# Editing a minibinder against UPF0102 protein HY280_03645

The starting design was an 83-residue, three-helix minibinder modelled on UPF0102 protein HY280_03645 from a Nitrospinota bacterium. Its helices cradled the target's N-terminal helix, while its own N-terminal tail lay along a target strand. All structures and binding effects described here were inferred by computation, not observed experimentally.

Target sequence: MFEFLKKFKQKALVYGKSSEKTAEKYLRKKGYKIVETNYRCKKGEIDIIALHKKYLVFCEVKARRNQTYGSALEAVTPSKIRKIRLTAEDYLLKKNLKDADCRFDVLTIDETPDGTRMELITNAF

Starting binder: SEVLSPSESEELRRERKQNLRDLRKIFEEEFNEYVRKNGINLSPGEREAMIDRLFYQSMKELAEEHGPFFQAAFLIYEAMVNQ

Predicted complex (target, then binder):
Amino acid sequence: MFEFLKKFKQKALVYGKSSEKTAEKYLRKKGYKIVETNYRCKKGEIDIIALHKKYLVFCEVKARRNQTYGSALEAVTPSKIRKIRLTAEDYLLKKNLKDADCRFDVLTIDETPDGTRMELITNAF
Amino acid sequence: SEVLSPSESEELRRERKQNLRDLRKIFEEEFNEYVRKNGINLSPGEREAMIDRLFYQSMKELAEEHGPFFQAAFLIYEAMVNQ
Repeated sequence: MFEFLKKFKQKALVYGKSSEKTAEKYLRKKGYKIVETNYRCKKGEIDIIALHKKYLVFCEVKARRNQTYGSALEAVTPSKIRKIRLTAEDYLLKKNLKDADCRFDVLTIDETPDGTRMELITNAF
Repeated sequence: SEVLSPSESEELRRERKQNLRDLRKIFEEEFNEYVRKNGINLSPGEREAMIDRLFYQSMKELAEEHGPFFQAAFLIYEAMVNQ
């Protein structure tokens, strides 16, 4: 019984990553052009890679619980930042883009009774 | 920060309902395989009750442990169950 529940949760996590379109739609509305989603390497993952103005943007997408109304800045730890930076370096190397102007953004999504609230912080780290 | 328009929010809620149906199907597939492999006999009523209970618990745990996708899906699921 426990093994089947773990199997479901693993499949649900994969499904959730492949099915989440909210962040992409919002970023496109803000003038971003989505390049790639869910980039992974041995060093970590990046949720969204996009172009915005002249920047190649690496965007982390975070949820907030309803019981905490802190800013998006509370969402990303120094350890997570380091993994994102390393993964971005891997991407730049593999795509031969080492000279690109890069930016790291954070998008927070909060579901409230009044609707979906979005907070986008450019140049977050 | 910005609250999405009513039409954008409603479209997102429709997408979450579809995501919930898809997740329910994934759960049922794993449940049925487990029941079949272990030779478990359940009446149709027992099967449905067990699926409902375990799926609810799993979705609650996913919402507590993971990001906005599961939190939003679980909020919609709770609203449907409490009608």

In the cradle, mostly nonpolar binder side chains covered target F4, F8, A12, L13 and Y15. In the tail, binder E2 and L4 made backbone hydrogen bonds to target M118 and T116.

## The helical cradle and the tail

Round 1 tried L62->D in binder helix 2, where leucine touched target F8, K9 and L13. Predicted affinity decreased. The aspartate formed a salt bridge with K9 but left F8 and L13, suggesting that an ion pair could not replace the hydrophobic packing.

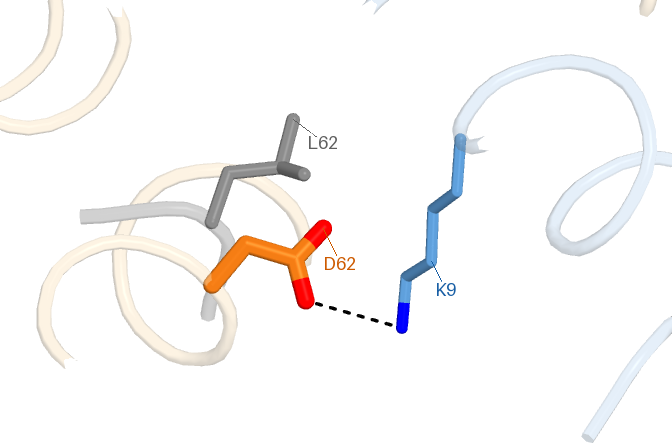
L62->D beside target K9, with the old side chain gray, the new one orange and the target blue. Only one of the repeated predictions is pictured each time, with dashes for its possible hydrogen bonds; some don't hold up in repeat predictions, and the text doesn't count them.

Round 2 combined V3->S in the tail with N19->Q in helix 1. The valine had rested on target G115 and R117, and the asparagine had hydrogen-bonded to target Y15. Predicted binding was essentially unchanged. Serine hydrogen-bonded to R117, while glutamine packed against Y15 and bonded to the backbone of target S19, apparently an even trade.

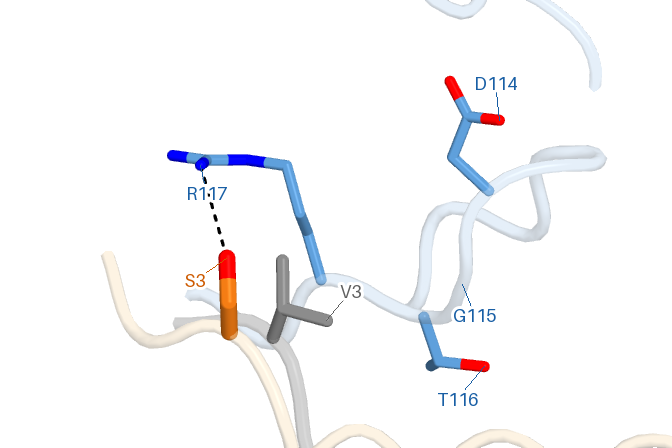
V3->S with target D114, G115, T116 and R117.

Round 3 paired L23->P, at a helix 1 leucine against target A12 and Y15, with Q71->T, at a helix 3 glutamine grazing target R64. Predicted binding was sharply reduced, and no reliable pose emerged. Proline disrupts helices and was the likelier culprit, though the edits were not separated.

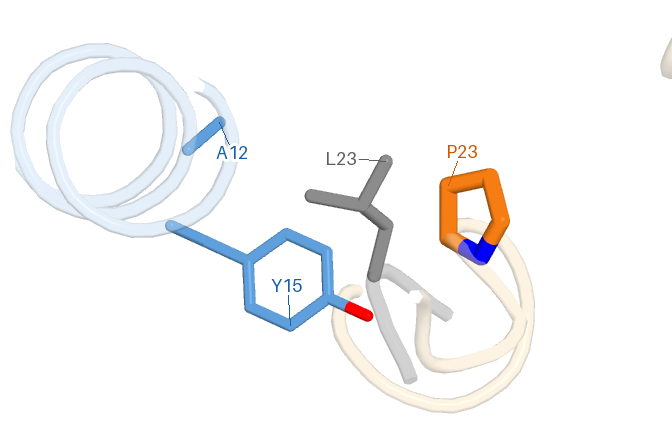
L23->P with target A12 and Y15.

## Helix 3 and the polar rim

Round 4 made Q71->E alone, changing the same glutamine near target R64. Predicted affinity held about level. The glutamate gained a salt bridge to target K62 and a hydrogen bond to the backbone of target A63, but polar contacts lost elsewhere may have offset these.

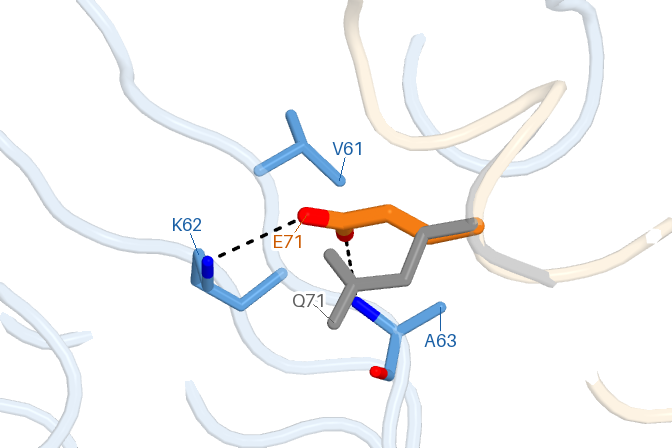
Q71->E with target V61, K62 and A63.

Round 5 brought R16->T in helix 1 and P68->I in helix 3. The arginine had paired with target E20 and hydrogen-bonded to T22, while the proline lay against target K62 and A63. The combination was predicted to weaken binding. Threonine made no lasting contact, and isoleucine reached a hydrophobic patch including target I48, V61 and I109. The binder shifted and lost the tail's backbone pairing, which perhaps outweighed the new packing.

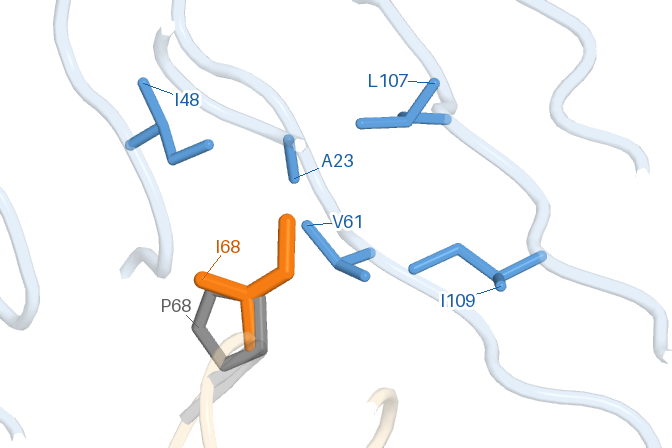
P68->I with target A23, I48, V61, L107 and I109.

## Along the target's N-terminal helix and edge strand

Round 6 made E8->D and F31->Y in helix 1, where the old residues paired with target K29 and touched target F4, respectively. Predicted binding stayed much the same. Both contacts survived, as might be expected when charge and aromatic character are conserved.

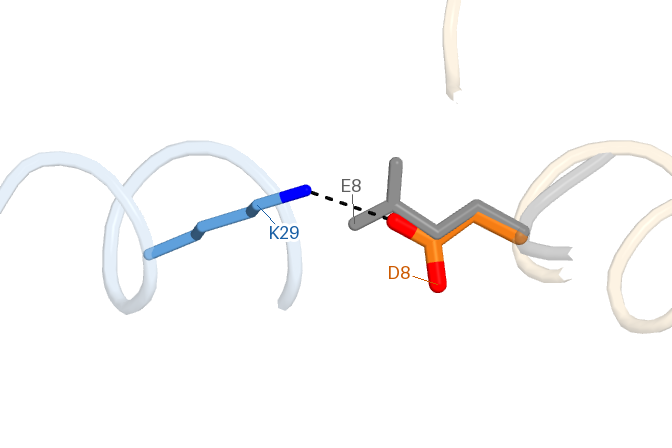
E8->D with target K29.

Round 7 joined L4->R in the tail to A63->I in binder helix 2. The leucine had nestled among target Y26, T116 and M118, whereas the alanine had no consistent partner. Predicted affinity fell steeply, and the binder could not be placed with confidence. A charge in the leucine's largely nonpolar niche was one plausible cause, and crowding by isoleucine another.

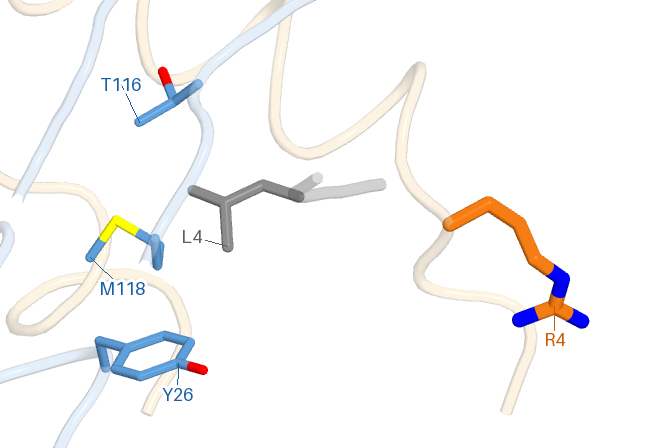
L4->R with target Y26, T116 and M118.

In round 8, Y34->H replaced a helix 1 tyrosine lying against target M1 and F4. There was no appreciable change in predicted binding. Histidine kept only the F4 contact, so a smaller ring seemed sufficient.

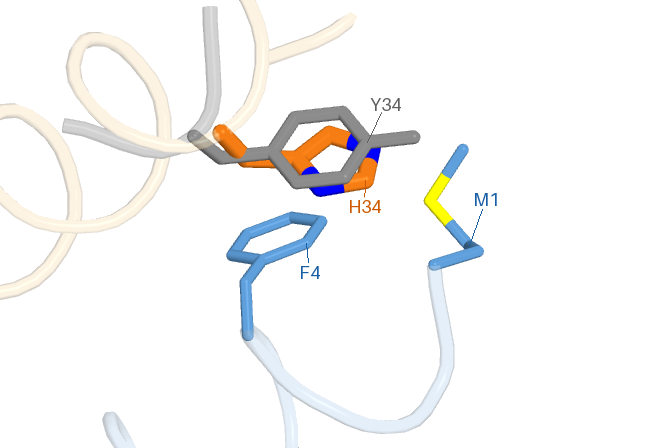
Y34->H with target M1 and F4.

Round 9 tested F55->A in helix 2 with F69->L in helix 3. The first ring had touched target F8, and the second target Y15, G16 and E20. Together they were predicted to weaken binding greatly, leaving no dependable pose. Removing both rings may have hollowed out the cradle or the binder's core.

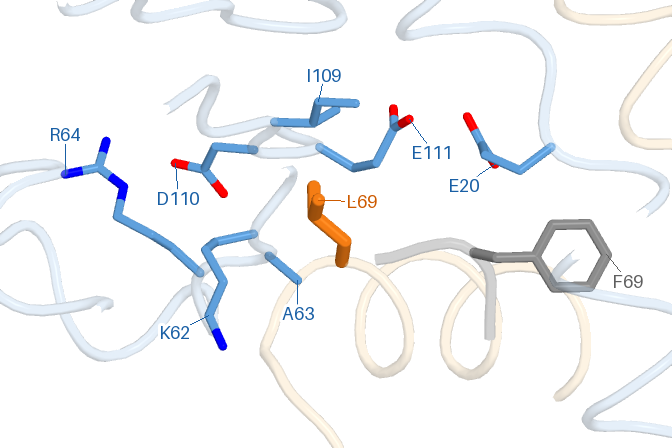
F69->L with target residues including E20, K62, I109 and E111.

Round 10 introduced S9->D in helix 1 and A72->G in helix 3. The serine had only brushed target G115 and T116, and the alanine sat against target E111. Predicted affinity increased greatly, and this variant replaced the starting sequence as the best design so far. Aspartate hydrogen-bonded to both the backbone and side chain of T116, while glycine retained little contact with E111. The new bonds may have secured the tail's end of the interface, but neither edit was tested alone.

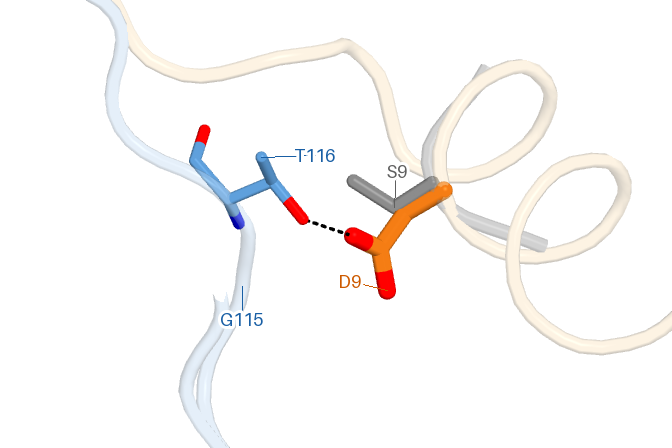
S9->D with target G115 and T116.

With both edits carried forward, round 11 made F27->S, removing a helix 1 ring that contacted target F4, L5 and F8. Predicted binding improved, making this the best design so far and the base for what followed. Serine touched only F8, and binder E15 moved from target K25 to target E20 and the K21 backbone. A smaller residue may have let the helix settle differently, though the contacts gave no clear explanation.

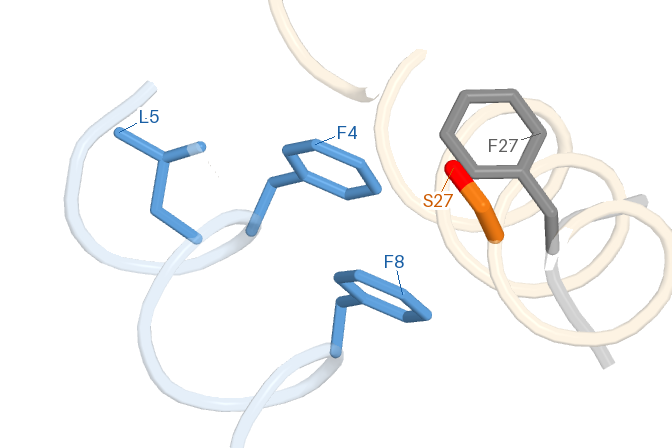
F27->S with target F4, L5 and F8.

## The cradle and its charged borders

Round 12 combined E61->M, at a helix 2 glutamate paired with target K9, and A79->F, at a helix 3 alanine just reaching target R65. Predicted affinity dropped substantially, with no trustworthy pose to inspect. The missing charge, the added bulk or both could have been responsible.

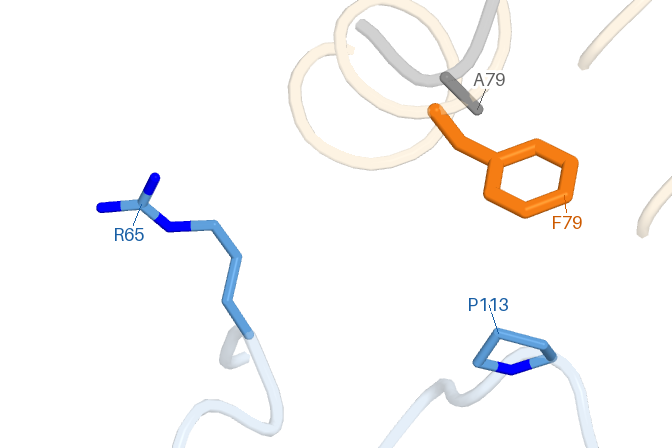
A79->F with target R65 and P113.

Round 13 returned to the leucine against target A12 and Y15 with L23->R. This edit alone was predicted to weaken binding severely, and the binder's placement became uncertain. Taken with the earlier proline variant, it suggested a need for a nonpolar, helix-friendly side chain here.

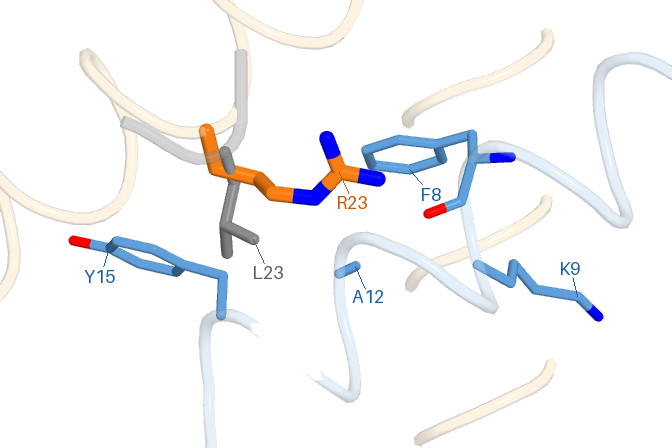
L23->R with target F8, K9, A12 and Y15.

In round 14, V3->I changed the tail valine beside target G115, and L62->R the leucine on target K9 and L13. Predicted binding was much reduced. Isoleucine added contact with target R117, but arginine traded the leucine's packing for a hydrogen bond to the backbone of target Q10. Binder L23 and I26 also lost target A12 and F8, respectively. As in round 1, a charge at binder position 62 probably disturbed the cradle.

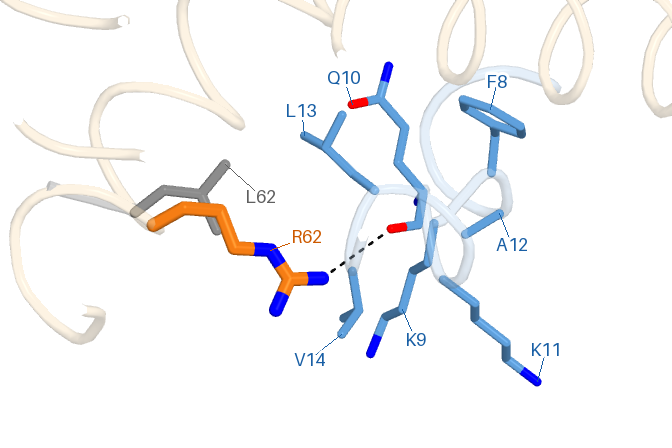
L62->R with target residues F8 through V14.

Round 15 made R13->M and I26->V in helix 1. The arginine had skimmed target E111, while the isoleucine lay against target F8 and Y15. A large decrease in predicted affinity followed, and no convincing pose was found. Valine may have been too short to fill the space by those rings, although losing the arginine could also have mattered.

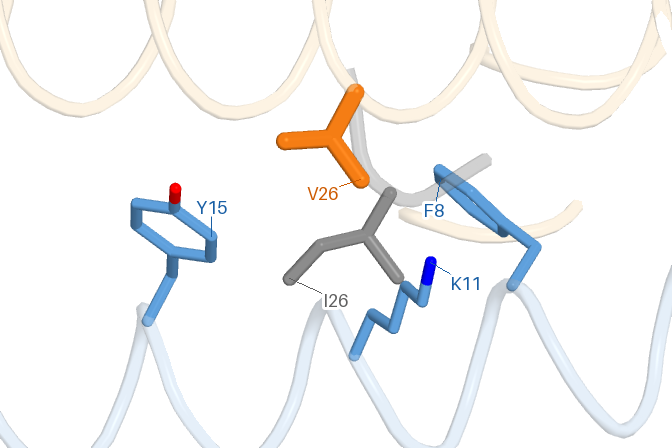
I26->V with target F8, K11 and Y15.

Round 16 reversed a helix 1 charge with E30->R, where glutamate had touched target F4 and formed a salt bridge with target K11. Predicted binding was greatly reduced, and the complex could not be modelled reliably. Repulsion from the target's lysine-rich helix was the likely reason.

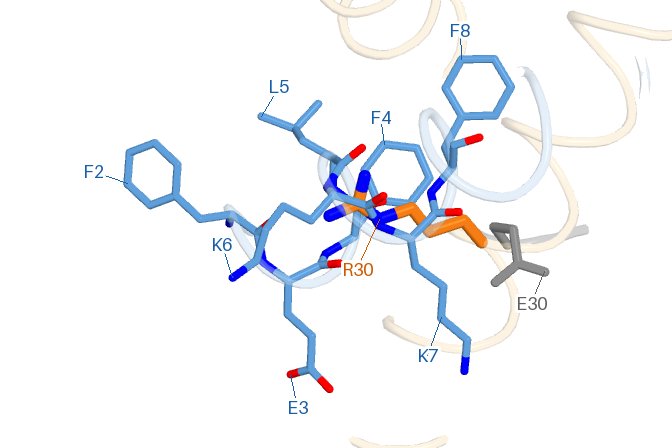
E30->R with target residues F2 through F8.

## The tail and the start of helix 1

Round 17 paired S1->W with D9->L. The serine had touched target E119 and hydrogen-bonded to target R117, and the aspartate had hydrogen-bonded to target T116. Predicted affinity decreased, so neither edit was kept. In a shifted pose, tryptophan spread across target R64, T108, D110 and R117 through E119, while leucine touched target G115. The broader packing may not have repaid the lost hydrogen bonds.

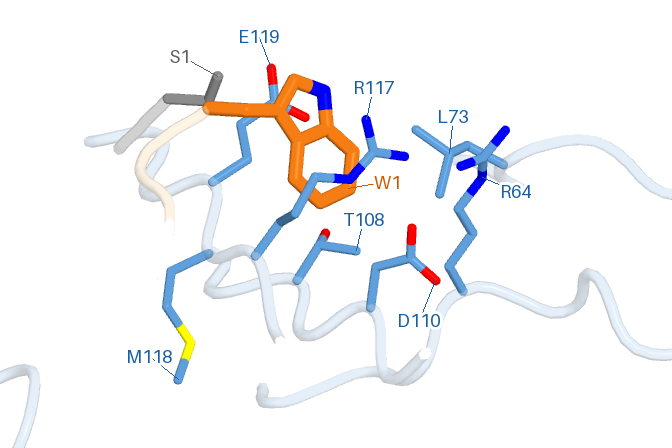
S1->W with target residues including R64, D110, R117 and E119.

## What this target wants from a binder

The best design overall came from round 11. It carried S9->D, F27->S and A72->G, had a confidently modelled interface, and was predicted to bind far more strongly than the start.

Final binder: SEVLSPSEDEELRRERKQNLRDLRKISEEEFNEYVRKNGINLSPGEREAMIDRLFYQSMKELAEEHGPFFQGAFLIYEAMVNQ

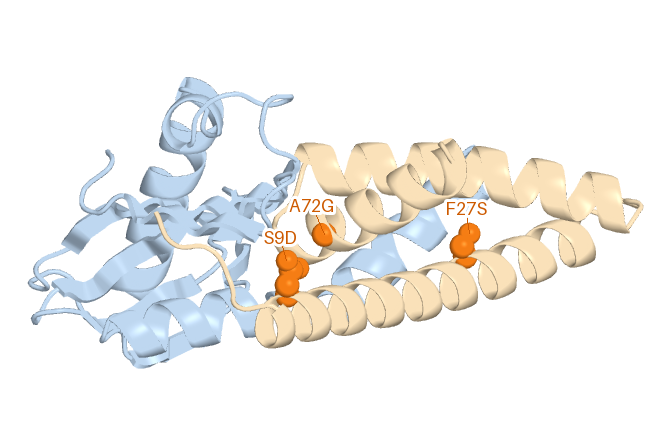
The final complex, with the target pale blue, the binder pale orange and side chains changed from the start as orange spheres.

The predictions favored a nonpolar cradle around the target's N-terminal helix. The clearest cases were binder L23, against target A12 and Y15, and binder L62, against target K9 and L13. Hydrophobic bulk at binder I26, F55 and F69 also seemed useful, though that evidence came from paired edits. Bigger was not always preferred, since serine outperformed phenylalanine at binder position 27.

Around that core, they favored an acidic binder E30 facing target K11, and a tail paired with the target strand, with nonpolar L4 tucked against it. A hydrogen-bond acceptor at binder position 9, facing target T116, was favored together with glycine at 72. Binder R16 and E61 made salt bridges that were probably worth keeping, while positions 3, 8, 19, 31, 34 and 71 each tolerated a modest change.

The predictions argued against charges at binder positions 23 and 62, a positive charge at 30, and probably proline within helix 1. They also discouraged gaining hydrophobic contact at the price of the hydrogen bonds that held the binder to the target strand.